Designing a minibinder against a Prochlorococcus DUF1643 protein

The target is a DUF1643 domain-containing protein from Prochlorococcus.

Target sequence: MFSECRSYRWILKRELLSGKKTILFIGLNPSKANTSNNDKTLVRIINFCSRWNYKNIYIINLFGLISKSPDQLSKSNDPIGENNDLITLKSLQFWRENNNCDLWLGWGDKGQLKGRDRKVLKLIKKFSNLKSNENNFSKRILSLGLSKKGNPRHPLYMPNQSFLRKFDL

Starting binder sequence: MTEDERVRRLARILDMTDRAVRGGKRKLDEEQIEAGIRLAQRLEEIAPDEDAEDRWIDLMVLLAAVMAGNAETRLSILEDARRVLRQ

Predicted starting complex, target first:
Amino acid sequence: MFSECRSYRWILKRELLSGKKTILFIGLNPSKANTSNNDKTLVRIINFCSRWNYKNIYIINLFGLISKSPDQLSKSNDPIGENNDLITLKSLQFWRENNNCDLWLGWGDKGQLKGRDRKVLKLIKKFSNLKSNENNFSKRILSLGLSKKGNPRHPLYMPNQSFLRKFDL
Amino acid sequence: MTEDERVRRLARILDMTDRAVRGGKRKLDEEQIEAGIRLAQRLEEIAPDEDAEDRWIDLMVLLAAVMAGNAETRLSILEDARRVLRQ
Repeated sequence: MFSECRSYRWILKRELLSGKKTILFIGLNPSKANTSNNDKTLVRIINFCSRWNYKNIYIINLFGLISKSPDQLSKSNDPIGENNDLITLKSLQFWRENNNCDLWLGWGDKGQLKGRDRKVLKLIKKFSNLKSNENNFSKRILSLGLSKKGNPRHPLYMPNQSFLRKFDL
Repeated sequence: MTEDERVRRLARILDMTDRAVRGGKRKLDEEQIEAGIRLAQRLEEIAPDEDAEDRWIDLMVLLAAVMAGNAETRLSILEDARRVLRQ
């Protein structure tokens, strides 16, 4: 799903041939992947999710702006985009309501731009603390580990043997 | 936006959510949810105090509760929001 001007991408879906679970990935920003073409990050995500037995992959980002570099995000007047909060809200609600859906955080250190990563983490924490029949959302909040700065590592440069582990909010 | 205008817009979002909960059958359409999100974003911009982020989070969660139709979650969030607004 893209903005009308095609400068923003809100959400991308991929369905694999096999697998049983759903995963919601939150990255930094889209580079240029569209409905039919995959970039290097998307290829890595698909390959990891295939090995981990996921069938449905949903990809959203901290920032909706399509950009090849994080430095271009800092130069934009509106790197988040007008519909990104709506898509984030809908996606997190879907994750909360579906115990077959895991949440995978992987935006790296540049997510700190405008405090966006902190805001989204607090939102996730608040959703996890709401009264629910599910007792432990923390089992479904995952990452590929932390950077030296304590941020969830981006998948692009991770080894093929990487595994999802619990991300403490 | 003035402090009074900020308070009025926040109260409107809370009132929209409260009406949805009390009606049981009331749903906000997508335009109303988007307007609520834009209001939350705008309030954060004009009143960037130490509580601005938590207000944004509470408003986003209130909107999510209205979208989900979960009455128990909505009532809990509305009571929390009313307590915050009275402070």

All structures and outcomes here are computed predictions, not laboratory measurements.

Trial 1. What happens on changing the binder's arginine 38 to methionine and glutamate 44 to lysine? Result: The variant is less likely to bind, by the model, so the starting sequence remains the working design. Beforehand, Arg38 only grazes target Glu82 and Asn83, while Glu44 forms a salt bridge with target Lys119. The variant cannot be placed reliably. Putting a positive charge opposite that lysine is the likelier cause, though the edits are not tested separately.

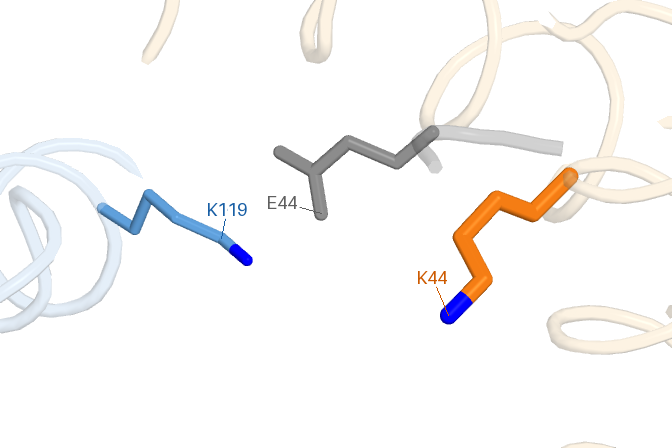
Glutamate 44 to lysine, overlaid on the earlier pose beside target Lys119, with the old side chain gray, the new one orange and the target blue. Here and below, any dashes link polar atoms that lie close in one sampled model; the text follows the consensus of the predictions, so the two can differ.

Trial 2. How does the binder respond to changing glutamate 50 to aspartate and valine 61 to lysine? Result: The pair is predicted to destabilize the complex and is dropped. Glu50 has no lasting contact with the target, but Val61 rests against target Lys126, Phe127 and Leu130. No dependable binding arrangement emerges, plausibly because lysine brings a charge into a largely hydrophobic patch that already has a positive neighbor.

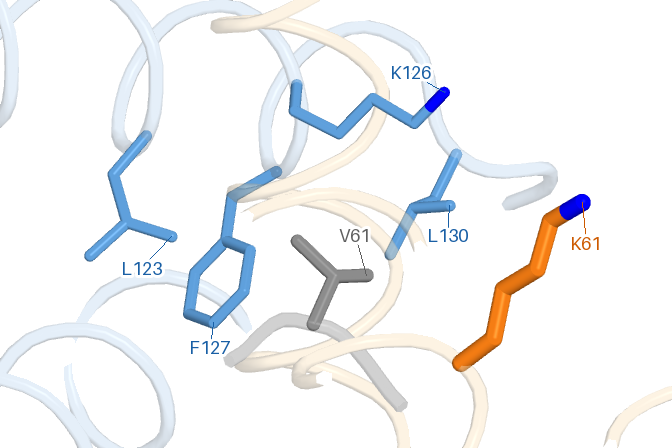
Valine 61 to lysine, overlaid on the earlier pose with target Leu123, Lys126, Phe127 and Leu130.

Trial 3. What follows from changing arginine 38 to glycine and glutamate 53 to aspartate? Result: By the model, binding is less likely, and the working design stands. Binder Glu53 forms salt bridges with target Arg118 and Lys122 and lies against target Lys119. The variant's contacts are uncertain. Aspartate keeps the charge but may lack the reach, and flexible glycine may weaken the binder's second helix.

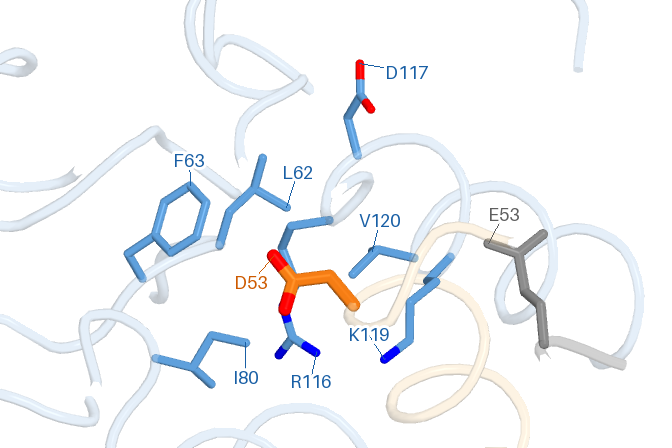
Glutamate 53 to aspartate, overlaid on the earlier pose, with target residues including Arg116, Asp117, Lys119 and Val120.

Trial 4. What about changing arginine 9 to glutamate and alanine 68 to serine? Result: These edits are predicted to stabilize the complex, and both enter the working design. Binder position 9 has no persistent target contact in either form, and loop position 68 just brushes target Gln93 and Glu97 before and after. A hydroxyl may suit those polar neighbors, but the contacts do not explain the gain.

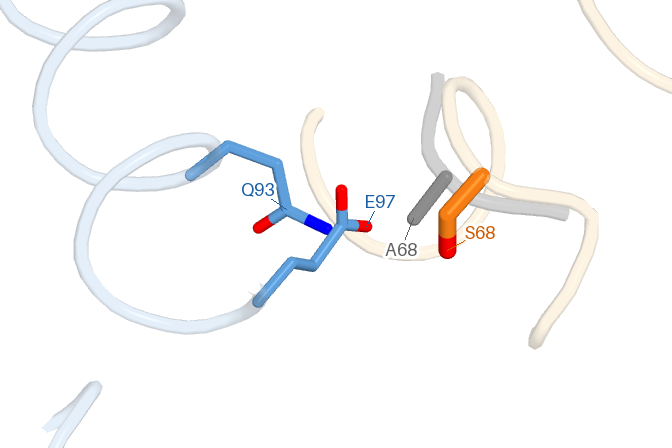
Alanine 68 to serine, with target Gln93 and Glu97.

Trial 5. What is the effect of changing isoleucine 37 to asparagine and isoleucine 57 to arginine? Result: The model makes this variant far less likely to bind, and it is discarded. In the working design, Ile37 on the second helix lies against target Asp85, Leu86 and Leu89, and Ile57 on the third meets target Lys122 and Lys126. The variant has no trustworthy placement. Asparagine probably sacrifices hydrophobic packing, while arginine may repel the lysines.

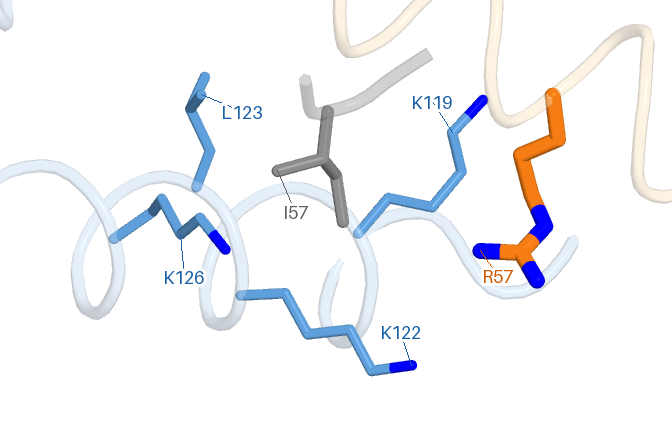
Isoleucine 57 to arginine, overlaid on the earlier pose with target Lys119, Lys122, Leu123 and Lys126.

Trial 6. How does the design fare on changing glutamate 34 to isoleucine and glutamate 72 to lysine? Result: Predicted stability is about the same, so neither edit is kept. Binder Ile34 leans on target Leu86 as Glu34 does, suggesting that this contact needs no charge. On the binder's fourth helix, Lys72 gives up only a glancing contact with target Lys131.

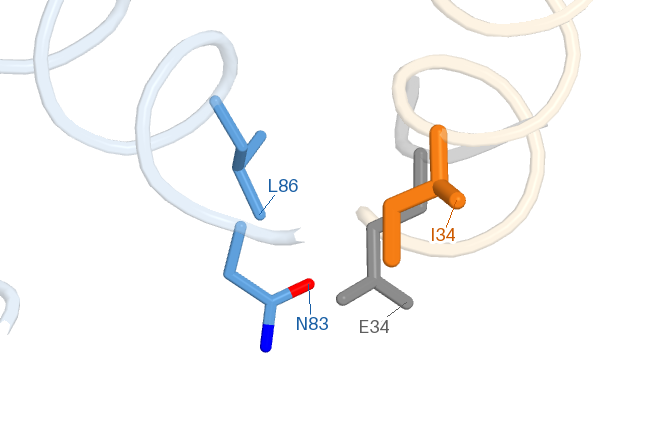
Glutamate 34 to isoleucine, with target Asn83 and Leu86.

Trial 7. What comes of changing valine 61 to asparagine and leucine 63 to tyrosine? Result: The edits are predicted to destabilize the complex greatly and are set aside. Binder Val61 sits on target Lys126, Phe127 and Leu130, whereas Leu63 hardly reaches target Leu89. The new contacts cannot be assigned with confidence. As in trial 2, a polar residue at 61 probably suits its patch poorly, although the bulky tyrosine could also disturb the third helix.

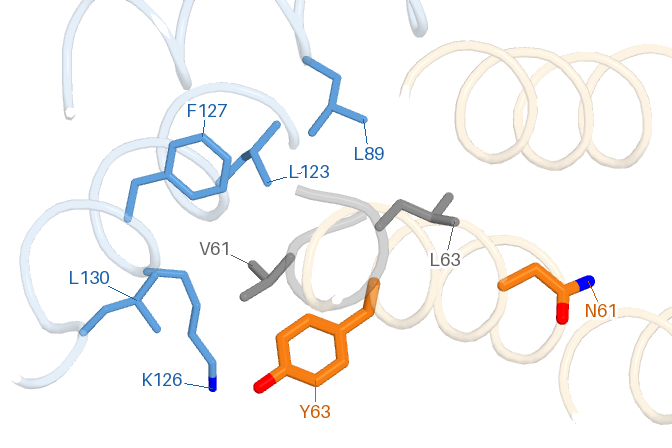
Valine 61 to asparagine and leucine 63 to tyrosine, overlaid on the earlier pose with target Leu89, Leu123, Lys126, Phe127 and Leu130.

Trial 8. What happens on changing arginine 12 to alanine and glutamine 32 to leucine? Result: This variant is far more likely to bind, by the model, and becomes the working design. Neither position, on the first and second helices respectively, steadily touches the target before or after, yet the binder shifts. Its Glu34 replaces Glu30 in the salt bridge to target Lys90, and its Asp54 gains one to target Lys126. Meanwhile, binder Glu53 loses target Arg118, binder Ile37 leaves target Asp85, and binder Glu44 approaches that like-charged aspartate. The edits may act indirectly through the binder's fold, since alanine and leucine both favor helices, but neither can be credited alone.

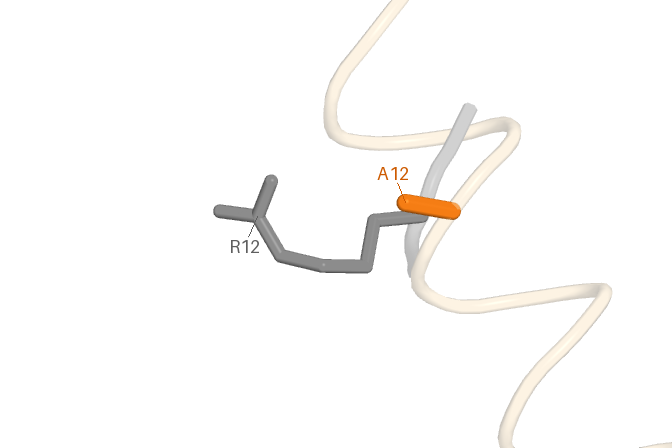
Arginine 12 to alanine, with the old binder overlaid on the new pose and no target residue near enough to draw.

Trial 9. What follows from changing glutamate 34 to histidine and aspartate 58 to glycine? Result: Binding becomes much less likely in the model, and the working design is unchanged. Binder Glu34 and Asp58 form salt bridges with target Lys90 and Lys126 respectively, and the variant finds no convincing position. Losing both negative charges could explain this, as could glycine loosening the third helix.

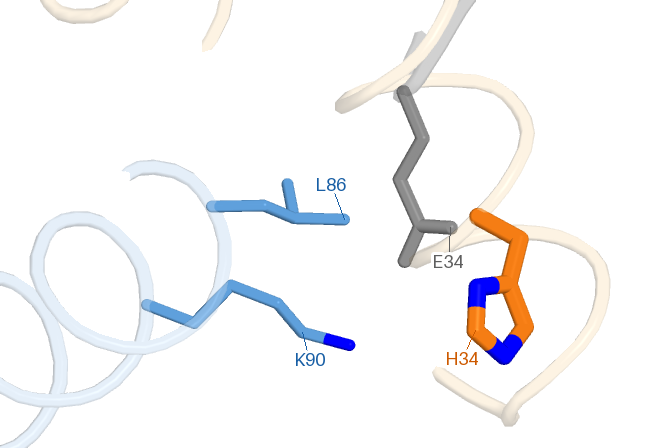
Glutamate 34 to histidine, overlaid on the earlier pose with target Leu86 and Lys90.

Trial 10. How does the binder respond to changing aspartate 54 to asparagine and serine 68 to tryptophan? Result: It is about as likely to bind, by the model, and the edits are not adopted. Asn54 trades salt bridges with target Lys122 and Lys126 for a hydrogen bond to Lys122. Trp68 trades a hydrogen bond to target Gln93 for packing against target Leu86 and Lys90. Elsewhere, binder Glu50 gains a salt bridge to target Lys122, while the losses include binder Glu34's bridge to target Lys90. The new contacts may offset the lost ones.

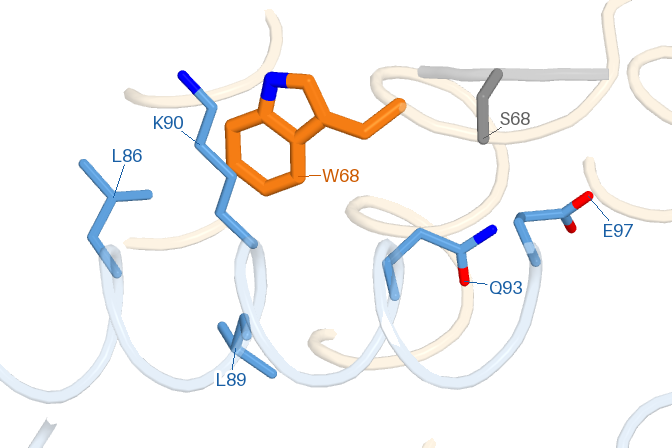
Serine 68 to tryptophan, with target Leu86, Leu89, Lys90, Gln93 and Glu97.

Trial 11. What about changing glutamine 41 to arginine and isoleucine 57 to tryptophan? Result: The complex is predicted to be about equally stable, so the working design stays. Binder Arg41 turns a hydrogen bond with target Asp85 into a salt bridge. Binder Trp57 lies against target Asp85, Lys119 and Leu123 instead of Lys122 and Lys126. There seems to be room for larger side chains here, without net benefit from this pair.

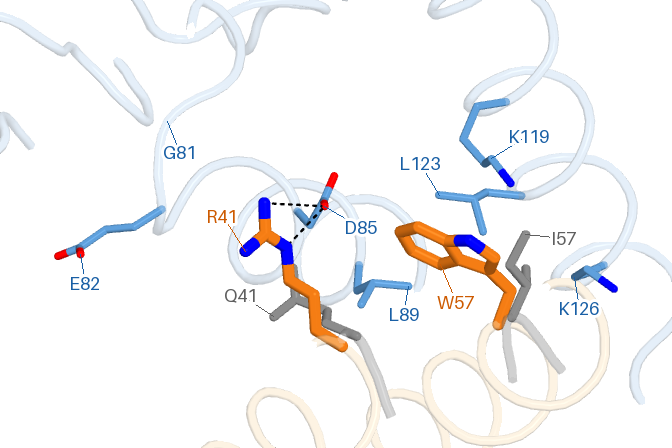
Isoleucine 57 to tryptophan and glutamine 41 to arginine, with target residues including Asp85, Lys119, Leu123 and Lys126.

Trial 12. What is the effect of changing leucine 32 to serine and methionine 67 to isoleucine? Result: A large destabilization is predicted, and both edits are dropped. Binder position 67 moves from target Lys90 to Leu89, while position 32 still has no regular target contact. The binder shifts, undoing much of trial 8: its Glu30 takes target Lys90 back from Glu34, its Glu53 regains target Arg118, and its Asp54 loses the bridge to target Lys126. This suggests that Leu32 helps set the binder's orientation, though the branched Ile67 could also be responsible.

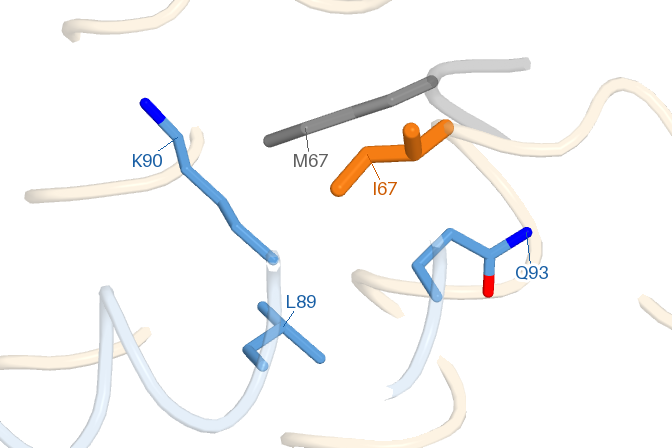
Methionine 67 to isoleucine, with target Leu89, Lys90 and Gln93.

Trial 13. What comes of changing leucine 62 to alanine and threonine 73 to valine? Result: By the model, the variant is far less likely to bind, and it is not kept. Ala62 loses only a faint contact with target Leu130, and position 73 has no consistent contact either way. Yet binder Glu34 and Asp54 lose their bridges to target Lys90 and Lys126 respectively. Direct contacts explain little, but altered packing between the binder's own helices might account for it.

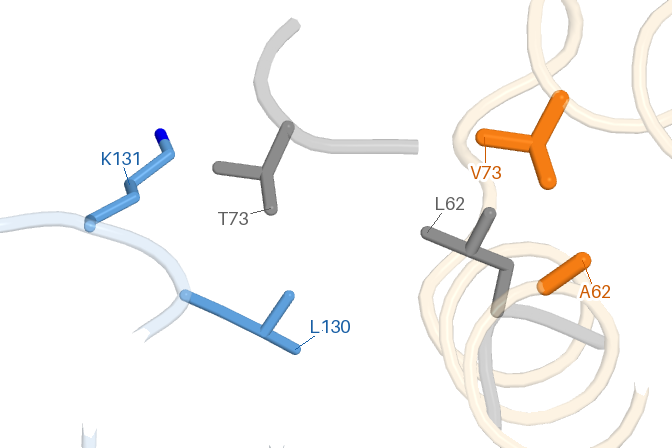
Leucine 62 to alanine and threonine 73 to valine, with target Leu130 and Lys131.

Trial 14. How does the design fare on changing valine 61 to isoleucine and alanine 65 to lysine? Result: Together they are predicted to destabilize the complex severely, so neither is retained. Binder Ile61 keeps target Lys126 and Phe127 but exchanges Leu130 for Leu123. Binder Ala65 makes a backbone hydrogen bond to target Gln93, whereas Lys65 presses against target Gln93, Arg96 and Phe127. Binder Asp54 also loses its bridge to target Lys126. Repulsion from Arg96 is a plausible cause, but extra bulk at 61 may matter too.

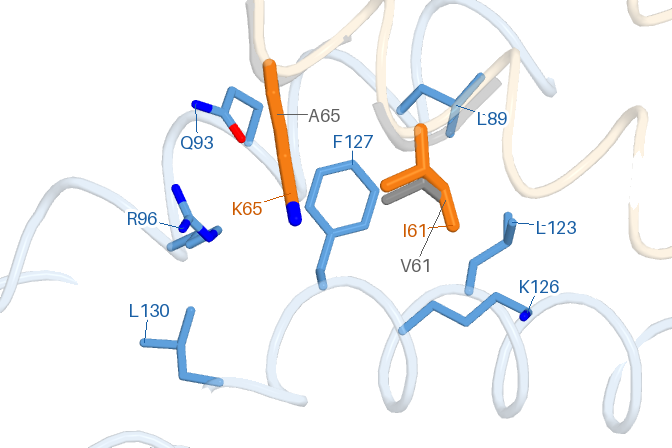
Valine 61 to isoleucine and alanine 65 to lysine, with target residues including Gln93, Arg96, Leu123, Phe127 and Leu130.

Trial 15. What happens on changing arginine 38 to leucine and aspartate 54 to glutamate? Result: The modelled likelihood of binding hardly moves, and the working design stands. Binder Leu38 merely skims target Asn83, to which Arg38 makes a hydrogen bond. Binder Glu54 preserves the salt bridges to target Lys122 and Lys126, and binder Gln41 gains a hydrogen bond to the backbone of target Glu82. Either acidic side chain appears to serve at 54, and Arg38 seems dispensable in this combination.

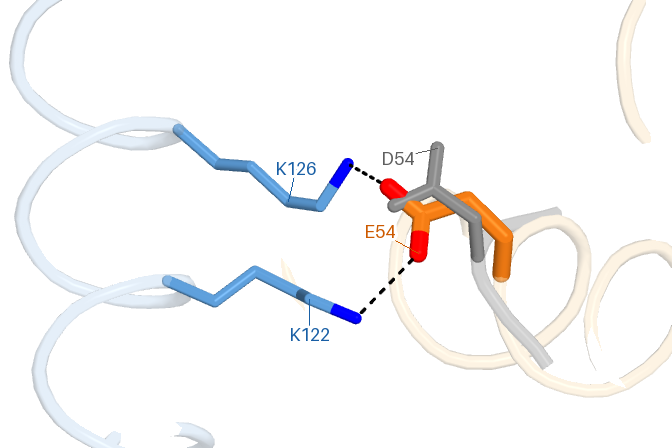
Aspartate 54 to glutamate, with target Lys122 and Lys126.

The best design overall comes from trial 8. It carries Glu9, Ala12, Leu32 and Ser68 and is far more likely to bind than the start, by the model, with a confidently predicted interface.

Final binder sequence: MTEDERVRELAAILDMTDRAVRGGKRKLDEELIEAGIRLAQRLEEIAPDEDAEDRWIDLMVLLAAVMSGNAETRLSILEDARRVLRQ

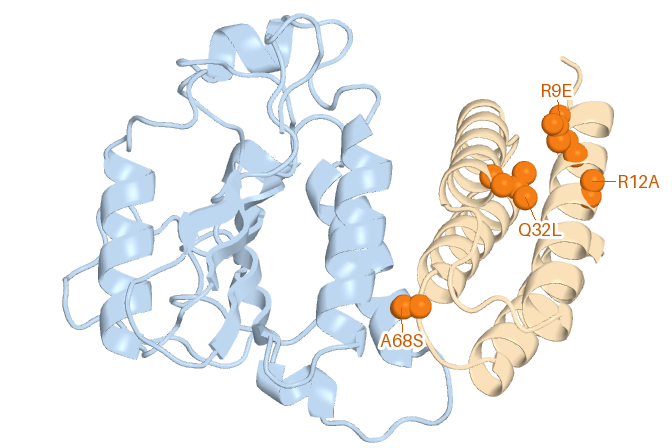
The whole final complex, with the target pale blue, the binder pale orange and side chains that differ from the start as orange spheres.

The predictions favor a hydrophobic center on the binder's second and third helices: Ile37, Met60, Val61 and Ala64 cover target Leu86, Leu89, Phe127 and Leu130, while binder Ile57 and Met67 rest against target lysines. Around it, they favor acidic side chains at binder positions 34, 44, 54 and 58, facing target Lys90, Lys119, Lys122 and Lys126, though not every salt bridge is essential. Binder Gln41 hydrogen-bonds to target Asp85, and binder Ser68 and the Ala65 backbone to target Gln93. Behind the interface, the predictions support keeping binder Ala12, Leu32 and Leu62.

Because every edit comes paired, the cautions are inferences. The predictions disfavor positive charge at binder positions 44, 57 and 65, polar residues at 37 and 61, and glycine within the contacting helices. Valine is the safest choice at 61, since even the variant carrying isoleucine there is predicted to bind far less readily.